# Fitting a nanobody to a fungal EthD domain

The target is an EthD domain-containing protein from the Aspergillaceae. Its site is a hydrophobic pocket with a floor of strands, bordered by helices and loops, and the binder is a 115-residue nanobody.

Target sequence: MPFKLLLFVSRLPHISPEAFKSQYEEHITLVKRLAGDTFPLLHKRTYLARTTVDIPPEGATSRNANTPATVLMGQQSDYDYDVIAEITFADQEGFAAFRQKVSAPDAPEAAAELHAHEAKFMDAEKFGIVVVGDVLETKR

Starting nanobody: EVQLVESGGGLVQAGESLRLSCAASGSIRSFYDIGWYRQPPGKQREGVAAIGLWGYPTYAESVKGRFAISKANAKNTVYLQMNSLRPEDTAVYYCKVVKGTKDYWGQGTQVTVSS

Predicted structure:
């Protein structure tokens, strides 16, 4: 049974969405190097579309006052994160093996290297992670 | 800057339980790693348990099934529940947090388990 996670990641307030994307893509390369063969089967990043505006739209948060999401329905504040990462392991044991490779207390140096990079681009106060239930697809 | 204060240590008999607390001077939501380390008499400090970015705890092999780490974000406090204590668990227990690139350590709390 695949074990899947969604990560909701927001950029630090003073970096651009473009700089964030560049840093996060580089971060995945670092994670892959440190995790080795425990790296997830899939790491999919879905970035929100943002534009640059002079006048903040209604409901914009301070972080995204001039970089609103393109919201078709809902509030700007509902879409303050920059990326959703979908991460897939073969099972919970695969996820545990990954954590052993990249987390303290088993891997303190890897954890430190990852944290040092995350501090350059990611807002830890806005970080979210949730377990995915069923994934169902319909294709044309 | 983060200040950490451990409490809950003491003298107990083998097989009993203790719960350690670590109170932080600021929000613990933004910490990338929060964990417990211990230094047994005459030995080097060793990792016991941690909760990192992934939200799931990790444990040293010697404590799996007996110890449980948890955090209460609203209280800015991390706990270590220690069950089925053994004499070899005798140590000074320290909490550690990582915020950004810096490590912060508490001053420690003594746990002594008599046979």
């Amino acid at each position: 049974m695949p074990f899947k996670l969604l990560l909701f990641v927001s950029r630090l307030p003073h970096i651009s969405p473009e700089a964030f994307k560049s840093q996060y893509e580089e971060h995945i390369t670092l994670v892959k190097r440190l995790a080795g063969d425990t790296f997830p089967l899939l790491h999919k990043r879905t970035y929100l579309a943002r534009t640059t505006v002079d006048i903040p739209p209604e409901g914009a948060t301070s972080r995204n006052a001039n970089t609103p999401a393109t919201v078709l329905m809902g509030q700007q504040s509902d879409y303050d994160y920059d990326v959703i990462a979908e991460i897939t392991f073969a099972d919970q044991e695969g996820f545990a093996a990954f954590r052993q490779k990249v987390s303290a207390p088993d891997a303190p140096e890897a954890a430190a290297e990852l944290h040092a990079h995350e501090a350059k681009f990611m807002d830890a106060e806005k970080f979210g992670i949730v377990v995915v239930g069923d994934v169902l697809e319909t294709k044309r | 800057e983060v200040q950490l204060v451990e409490s809950g240590g003491g003298l107990v008999q083998a097989g009993e339980s203790l719960r350690l607390s670590c109170a932080a001077s600021g929000s613990i939501r933004s910490f990338y790693d929060i964990g417990w380390y211990r230094q047994p008499p005459g030995k080097q400090r060793e990792g016991v348990a941690a909760i990192g970015l992934w939200g799931y705890p990790t444990y040293a092999e010697s404590v799996k099934g007996r110890f449980a780490i948890s955090k209460a974000n609203a209280k800015n406090t991390v706990y270590l529940q220690m069950n089925s204590l053994r004499p070899e668990d005798t140590a000074v227990y320290y909490c550690k947090v990582v915020k950004g690139t810096k490590d912060y350590w508490g001053q420690g709390t003594q746990v002594t388990v008599s046979s």

All structures and binding outcomes here are computed rather than measured. Numbering is sequential along each chain and follows no antibody scheme.

In the starting model, W54 of the binder's CDR2 sits among target L5, L7, I87, F95, F98, R99 and I129, flanked by binder L53 and Y56. CDR1 lies along the target from H115 to F127, and CDR3 touches the H115 end of that stretch. Each step makes substitutions in the template, meaning the best design so far.

## The helices and loops around the pocket

The first step is D33E/T58V. In CDR1, D33 packs against target H115 and hydrogen-bonds to it, while T58 in CDR2 hydrogen-bonds to the backbone of target A104. When the pair is introduced, predicted binding improves greatly, and this design becomes the template. Both hydrogen bonds go: E33 now rests on target A104, V58 lies against target R99, Q100 and P105, and binder Y32 gains a hydrogen bond to the backbone of target A119. Broader nonpolar packing at 58 may outweigh the lost bonds, but neither substitution is tested alone.

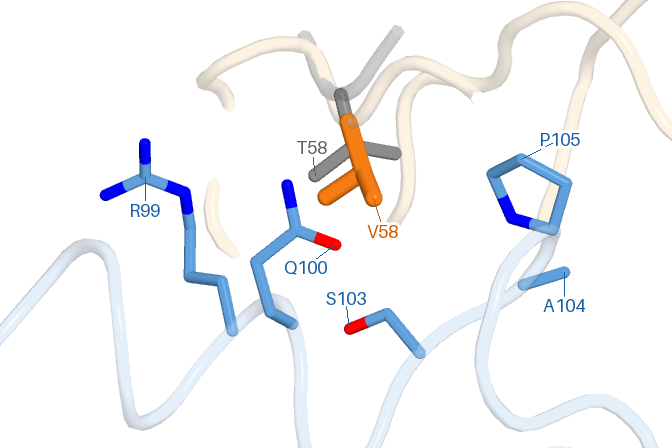
T58V beside target R99, Q100, A104 and P105, with the old side chain gray, the new one orange and target residues blue. Each close-up shows one of several predicted models, with close polar atoms joined by dashes; the description keeps to bonds found in a majority of the models.

Next comes P57Y/V98A. P57 in CDR2 only grazes target R99, and V98 in CDR3 leans on target H115. Compared with the template, the pair is predicted to reduce affinity sharply and is dropped. No reliable pose emerges, so I can only suggest that proline holds the loop's shape, or that alanine is too short to cover H115.

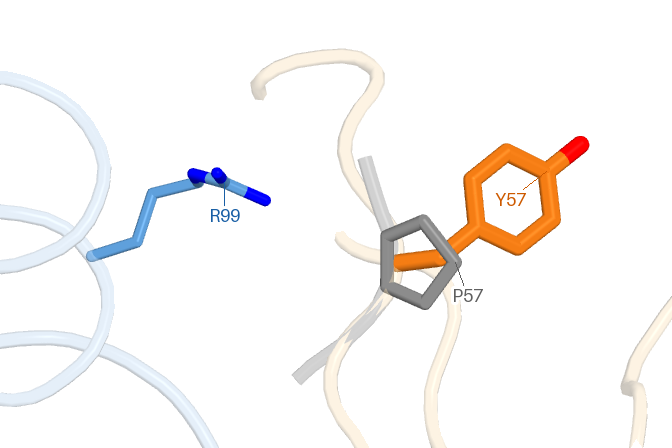
P57Y beside target R99.

Y56P replaces a CDR2 ring that lies against target F95 and R99. Relative to the template, this variant is predicted to bind far worse, and it is set aside. The model cannot place it with confidence. Proline likely both removes packing surface and constrains the backbone close to binder W54.

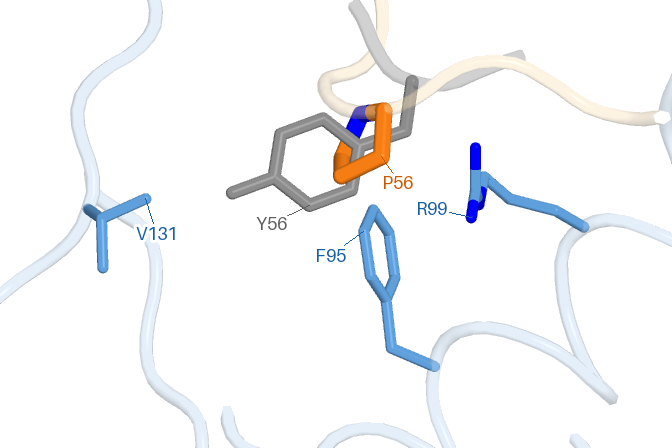
Y56P with target F95, R99 and V131.

V58Y changes the valine that meets target R99, Q100 and P105. Carrying tyrosine here, the binder is expected to bind much more weakly than the template, so valine stays. There is no dependable complex to inspect, but the ring may be too large for a spot that accommodates threonine or valine.

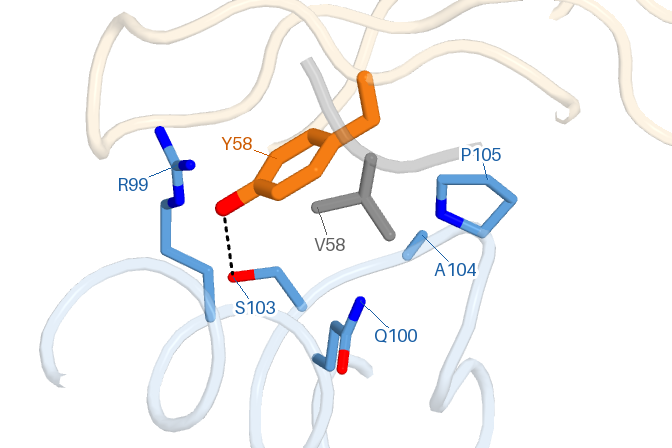
V58Y among target R99, Q100, S103, A104 and P105.

Y32D/G100T alters CDR1 and CDR3 together. Y32 spreads over target H115, E118, A119, M122 and A124, hydrogen-bonding to the A119 backbone and, through its own backbone, to H115. Binder G100 just brushes H115 and A119. The prediction for the pair: binding deteriorates severely, and the template stands. No trustworthy pose is found. An aspartate near target E118 could be repelled while also giving up packing, though losing glycine's flexibility could matter too.

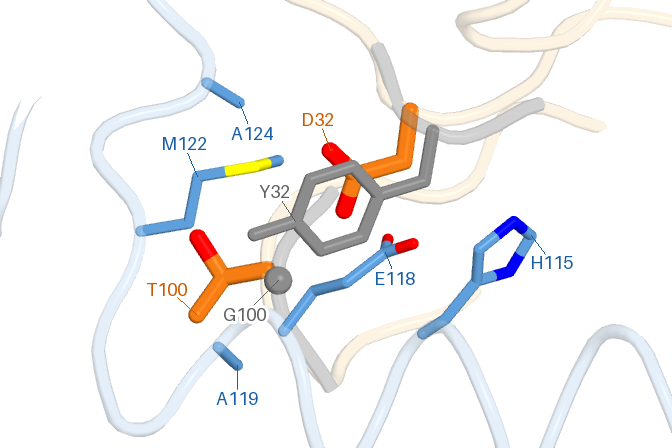
Y32D/G100T with target H115, E118, A119, M122 and A124.

G100N changes only that glycine, at the fringe of target H115 and A119. When it enters the template, modelled binding is essentially unchanged, and it is not kept. N100 finds no lasting contact, and binder V98 slips off H115. Glycine thus seems dispensable here, and so does steady packing by V98.

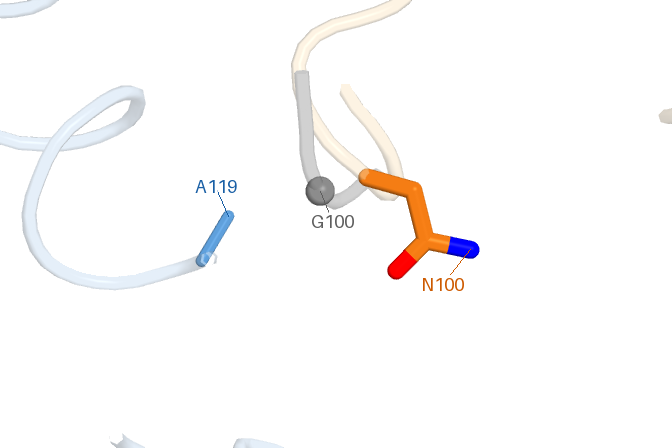
G100N near target A119.

## The pocket rim and the CDR1 face

In R29I/L53N, the CDR1 arginine being replaced hydrogen-bonds to the backbone of target E125, and the CDR2 leucine sits against target F127. Compared with the template, the pair is predicted to cut affinity heavily and is discarded. The binder has no convincing placement. Either change could be responsible, since isoleucine's side chain cannot donate a hydrogen bond and asparagine is a poor partner for a phenyl ring.

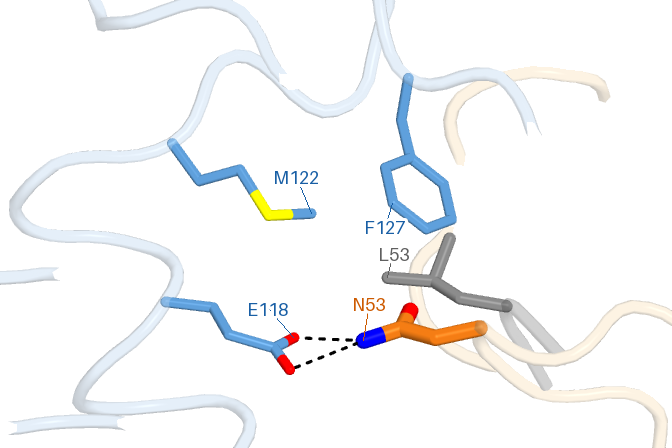
L53N with target E118, M122 and F127.

Y56I puts an aliphatic side chain where tyrosine meets target F95 and R99. Relative to the template, it is expected to bind worse, so tyrosine remains. I56 touches the same residues, and binder L53 even gains contact with target A124, so the contacts do not explain the loss. Branching next to the backbone may fit this position poorly.

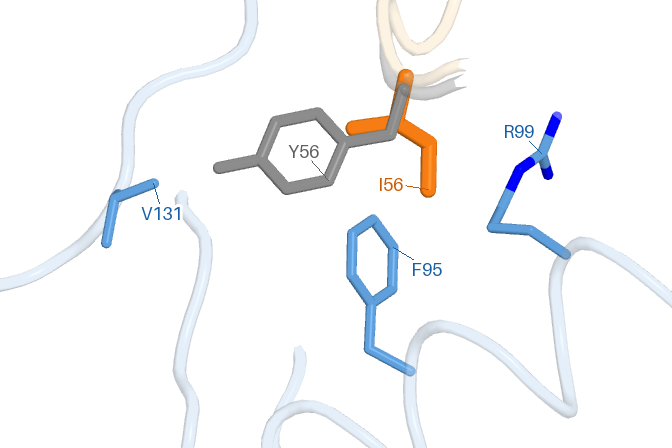
Y56I with target F95, R99 and V131.

S30T/Y59I follows. S30 in CDR1 contacts target A124 and E125 and hydrogen-bonds to the latter, while Y59 in CDR2 skims target Q100, P105 and D106. Carrying both substitutions, the binder is predicted to bind like the template, which is retained. T30 keeps the packing without the hydrogen bond, and I59 hardly reaches D106. I infer that neither that bond nor the ring at 59 contributes much.

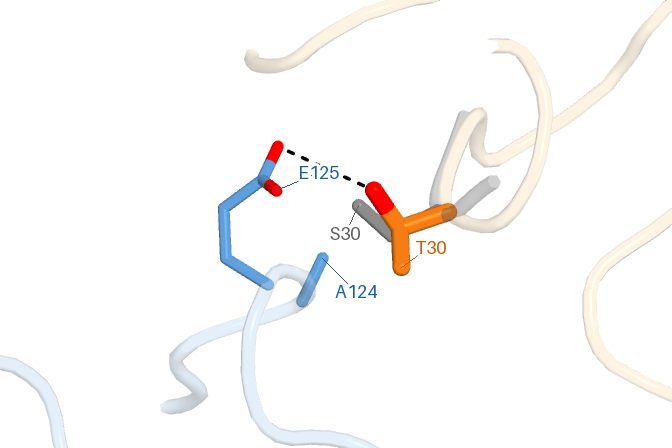
S30T beside target A124 and E125.

Y32L returns to the tyrosine that covers target H115, E118, A119, M122 and A124 and hydrogen-bonds to H115 and A119. The computed result: binding improves over the template, and leucine is carried forward. L32 has a smaller footprint, on H115 and E118, and binder S30 loses its bond to target E125. However, binder E33 now packs against and hydrogen-bonds to H115, and binder A50 meets target A104. A smaller hydrophobic residue may let its neighbours seat better.

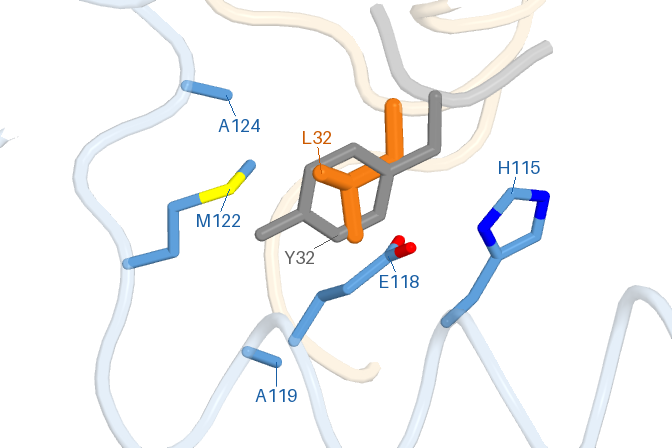
Y32L against target H115, E118, A119, M122 and A124.

L53V shortens the leucine now resting on target M122 and F127. When it is introduced, predicted binding weakens, and leucine stays. V53 makes only glancing contact with target E118, M122, F127 and I129, and binder R29 loses its bond to the backbone of target E125. Valine appears too short to fill this hydrophobic corner.

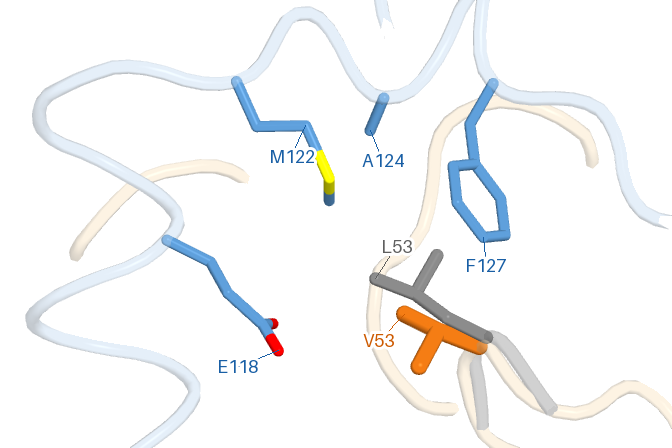
L53V with target E118, M122, A124 and F127.

## The CDR3 edge and the flanks of the pocket

T101D changes a CDR3 threonine that scarcely reaches target A119. Compared with the template, it is predicted to enhance affinity and is adopted. D101 is just as marginal against A119, so direct contacts offer no explanation. An effect on loop conformation or longer-range electrostatics is possible.

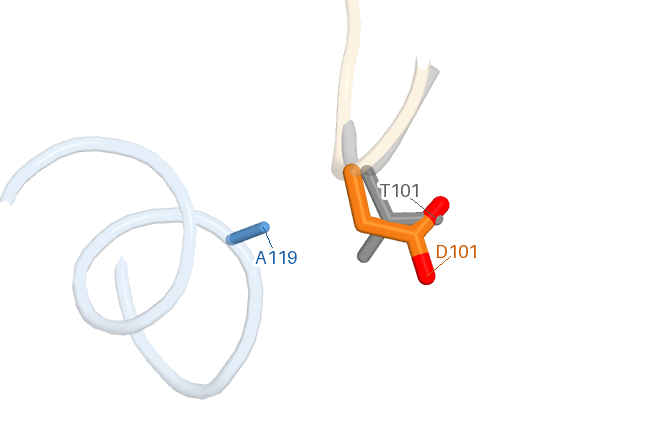
T101D near target A119.

I34V/Y56L pairs a CDR1 position that has no stable target contact with the tyrosine lying on target F95 and R99. Relative to the template, this design is predicted to bind better, and both substitutions are kept. V34 stays out of the interface, and L56 keeps the tyrosine's partners. Binder A50 and V58 leave target A104, while the framework reaches target D106 through packing by A60 and a hydrogen bond from the E61 backbone. This suggests a small reseating of the binder, to which either substitution could contribute.

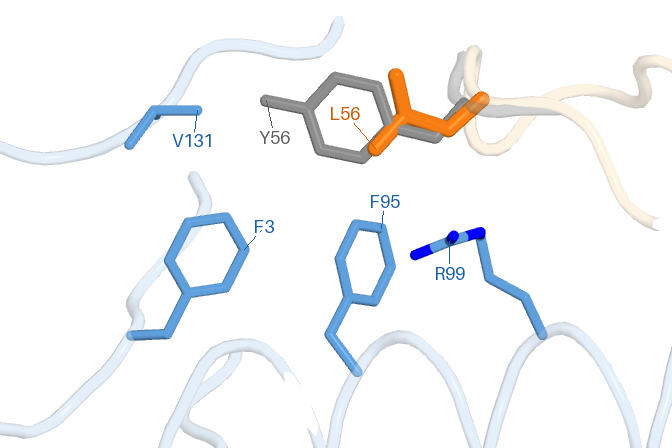
Y56L with target F3, F95, R99 and V131.

L53Q puts an amide in place of the leucine on target M122 and F127. Carrying it, the binder is expected to bind far worse than the template, and it is rejected. Q53 still touches F127 and gains a hydrogen bond to target E118, but no longer packs against M122. Binder R29 loses its bond to the F127 backbone, and binder L32 comes off target E118 and A124. The new bond apparently cannot pay for burying a polar group and unsettling CDR1.

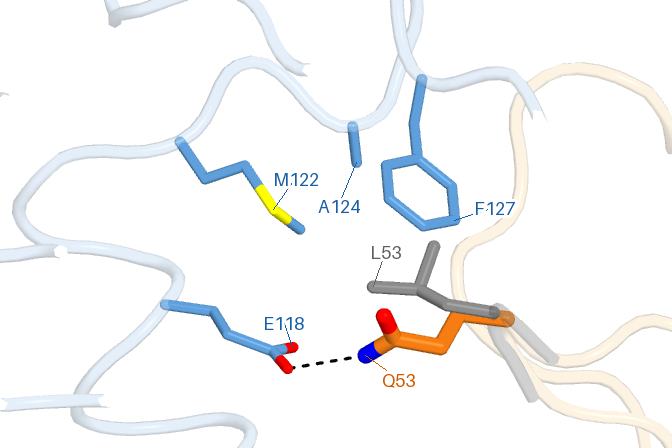
L53Q with target E118, M122, A124 and F127.

L56F brings a ring back where leucine contacts target F95 and R99. The prediction here: binding deteriorates versus the template, which keeps its leucine. F56 has the same partners, but binder L32 loses target A124. The larger, stiffer side chain may shift the binder enough to loosen CDR1.

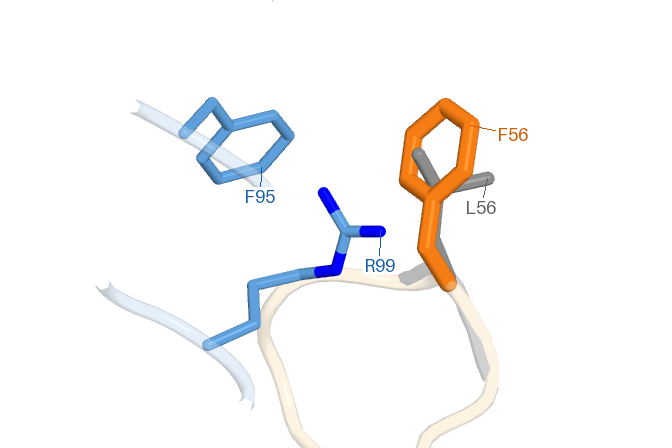
L56F against target F95 and R99.

R29D reverses the charge of the arginine that hydrogen-bonds to the backbone of target E125 and F127. When it is introduced, modelled binding is weakened, so arginine is retained. D29 only brushes target A124 and E125. Binder L32 leaves A124 and the framework releases target D106, although binder A50, P57 and V58 gain contacts with target A104, R99 and Q100, respectively. The likely trouble is that a carboxylate cannot donate to backbone carbonyls and may be repelled by E125.

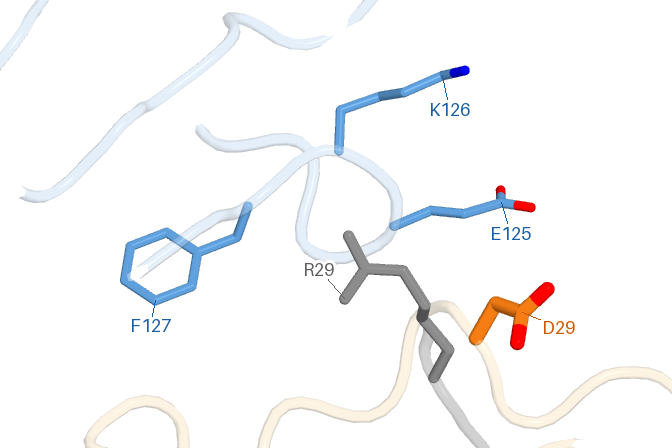
R29D with target E125, K126 and F127.

L56Y/D101G replaces the leucine on target F95 and R99 and the aspartate at the edge of target A119. Compared with the template, the pair is predicted to reduce affinity and is not taken up. Y56 keeps the same partners, and G101 grazes target H115 and A119. Binder V58 trades target S103 for Q100, and binder A50 regains target A104, while binder Y59 loses its backbone bond to Q100 and binder A60 leaves target D106. This fits a preference for leucine over a ring at 56, but the glycine may share the blame.

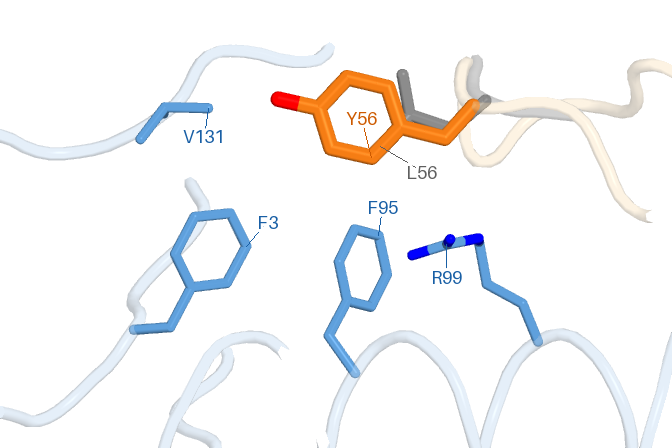
L56Y with target F3, F95, R99 and V131.

L53V/P57A changes the leucine on target M122 and F127 along with the proline that lightly touches target R99. Relative to the template, this variant is expected to bind worse, and neither substitution is kept. The A57 backbone hydrogen-bonds to R99, but V53 again makes only faint contacts, and binder L32 loses target A124. The short valine could account for this, given its predicted cost on its own.

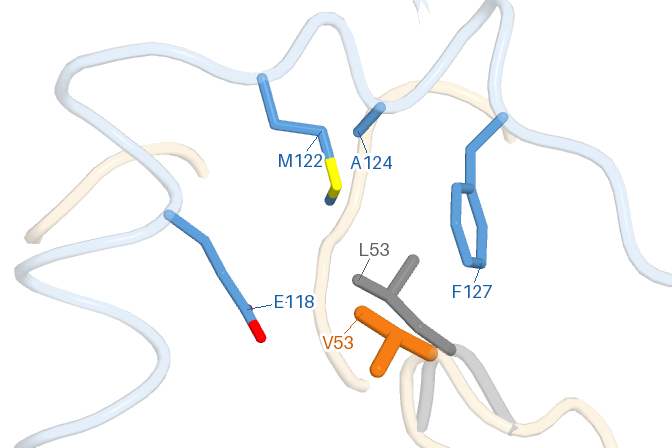
L53V among target E118, M122, A124 and F127.

## The whole interface

The best design carries Y32L/D33E/I34V/Y56L/T58V/T101D. It is predicted to bind far better than the starting nanobody, and its interface is modelled with confidence.

Final nanobody: EVQLVESGGGLVQAGESLRLSCAASGSIRSFLEVGWYRQPPGKQREGVAAIGLWGLPVYAESVKGRFAISKANAKNTVYLQMNSLRPEDTAVYYCKVVKGDKDYWGQGTQVTVSS

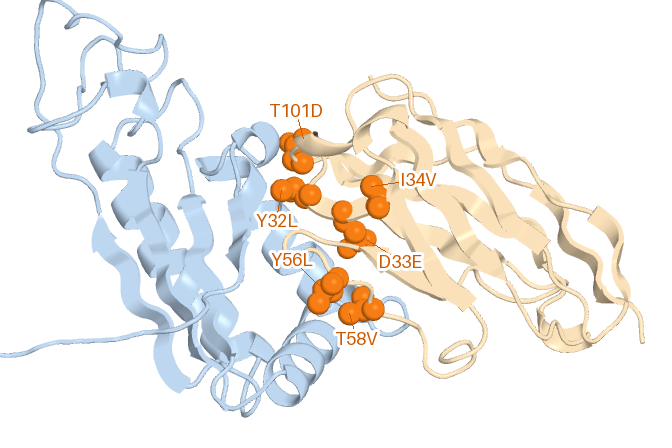
The final complex, with the target pale blue, the binder pale orange and side chains that differ from the start as orange spheres.

The predictions favor a hydrophobic CDR2 with closely matched side-chain sizes. Binder W54 fills the pocket and looks like the anchor, although it is never varied. Beside it, leucine is preferred at 53, against target M122 and F127, and at 56, against target F95 and R99. A compact valine suits 58, on target R99, S103 and P105, and the adjoining binder residues 59 to 61 reach target Q100 and D106.

In CDR1, the models favor arginine at 29 to bond with the target backbone at E125 and F127, and leucine at 32 to cover target H115, E118 and A124. Glutamate at 33 pairs with H115, though its separate worth is untested, as is that of valine at 34. Aspartate at binder position 101 helps for reasons the contacts do not reveal.

The predictions argue against short or polar residues at 53, proline, isoleucine or an aromatic ring at 56, a bulky ring at 58, and an acid at 29. Aspartate at 32 and tyrosine at 57 are also suspect, though each appears only alongside another substitution. Around this pocket, well-fitted nonpolar packing is generally expected to do more for binding than an added hydrogen bond.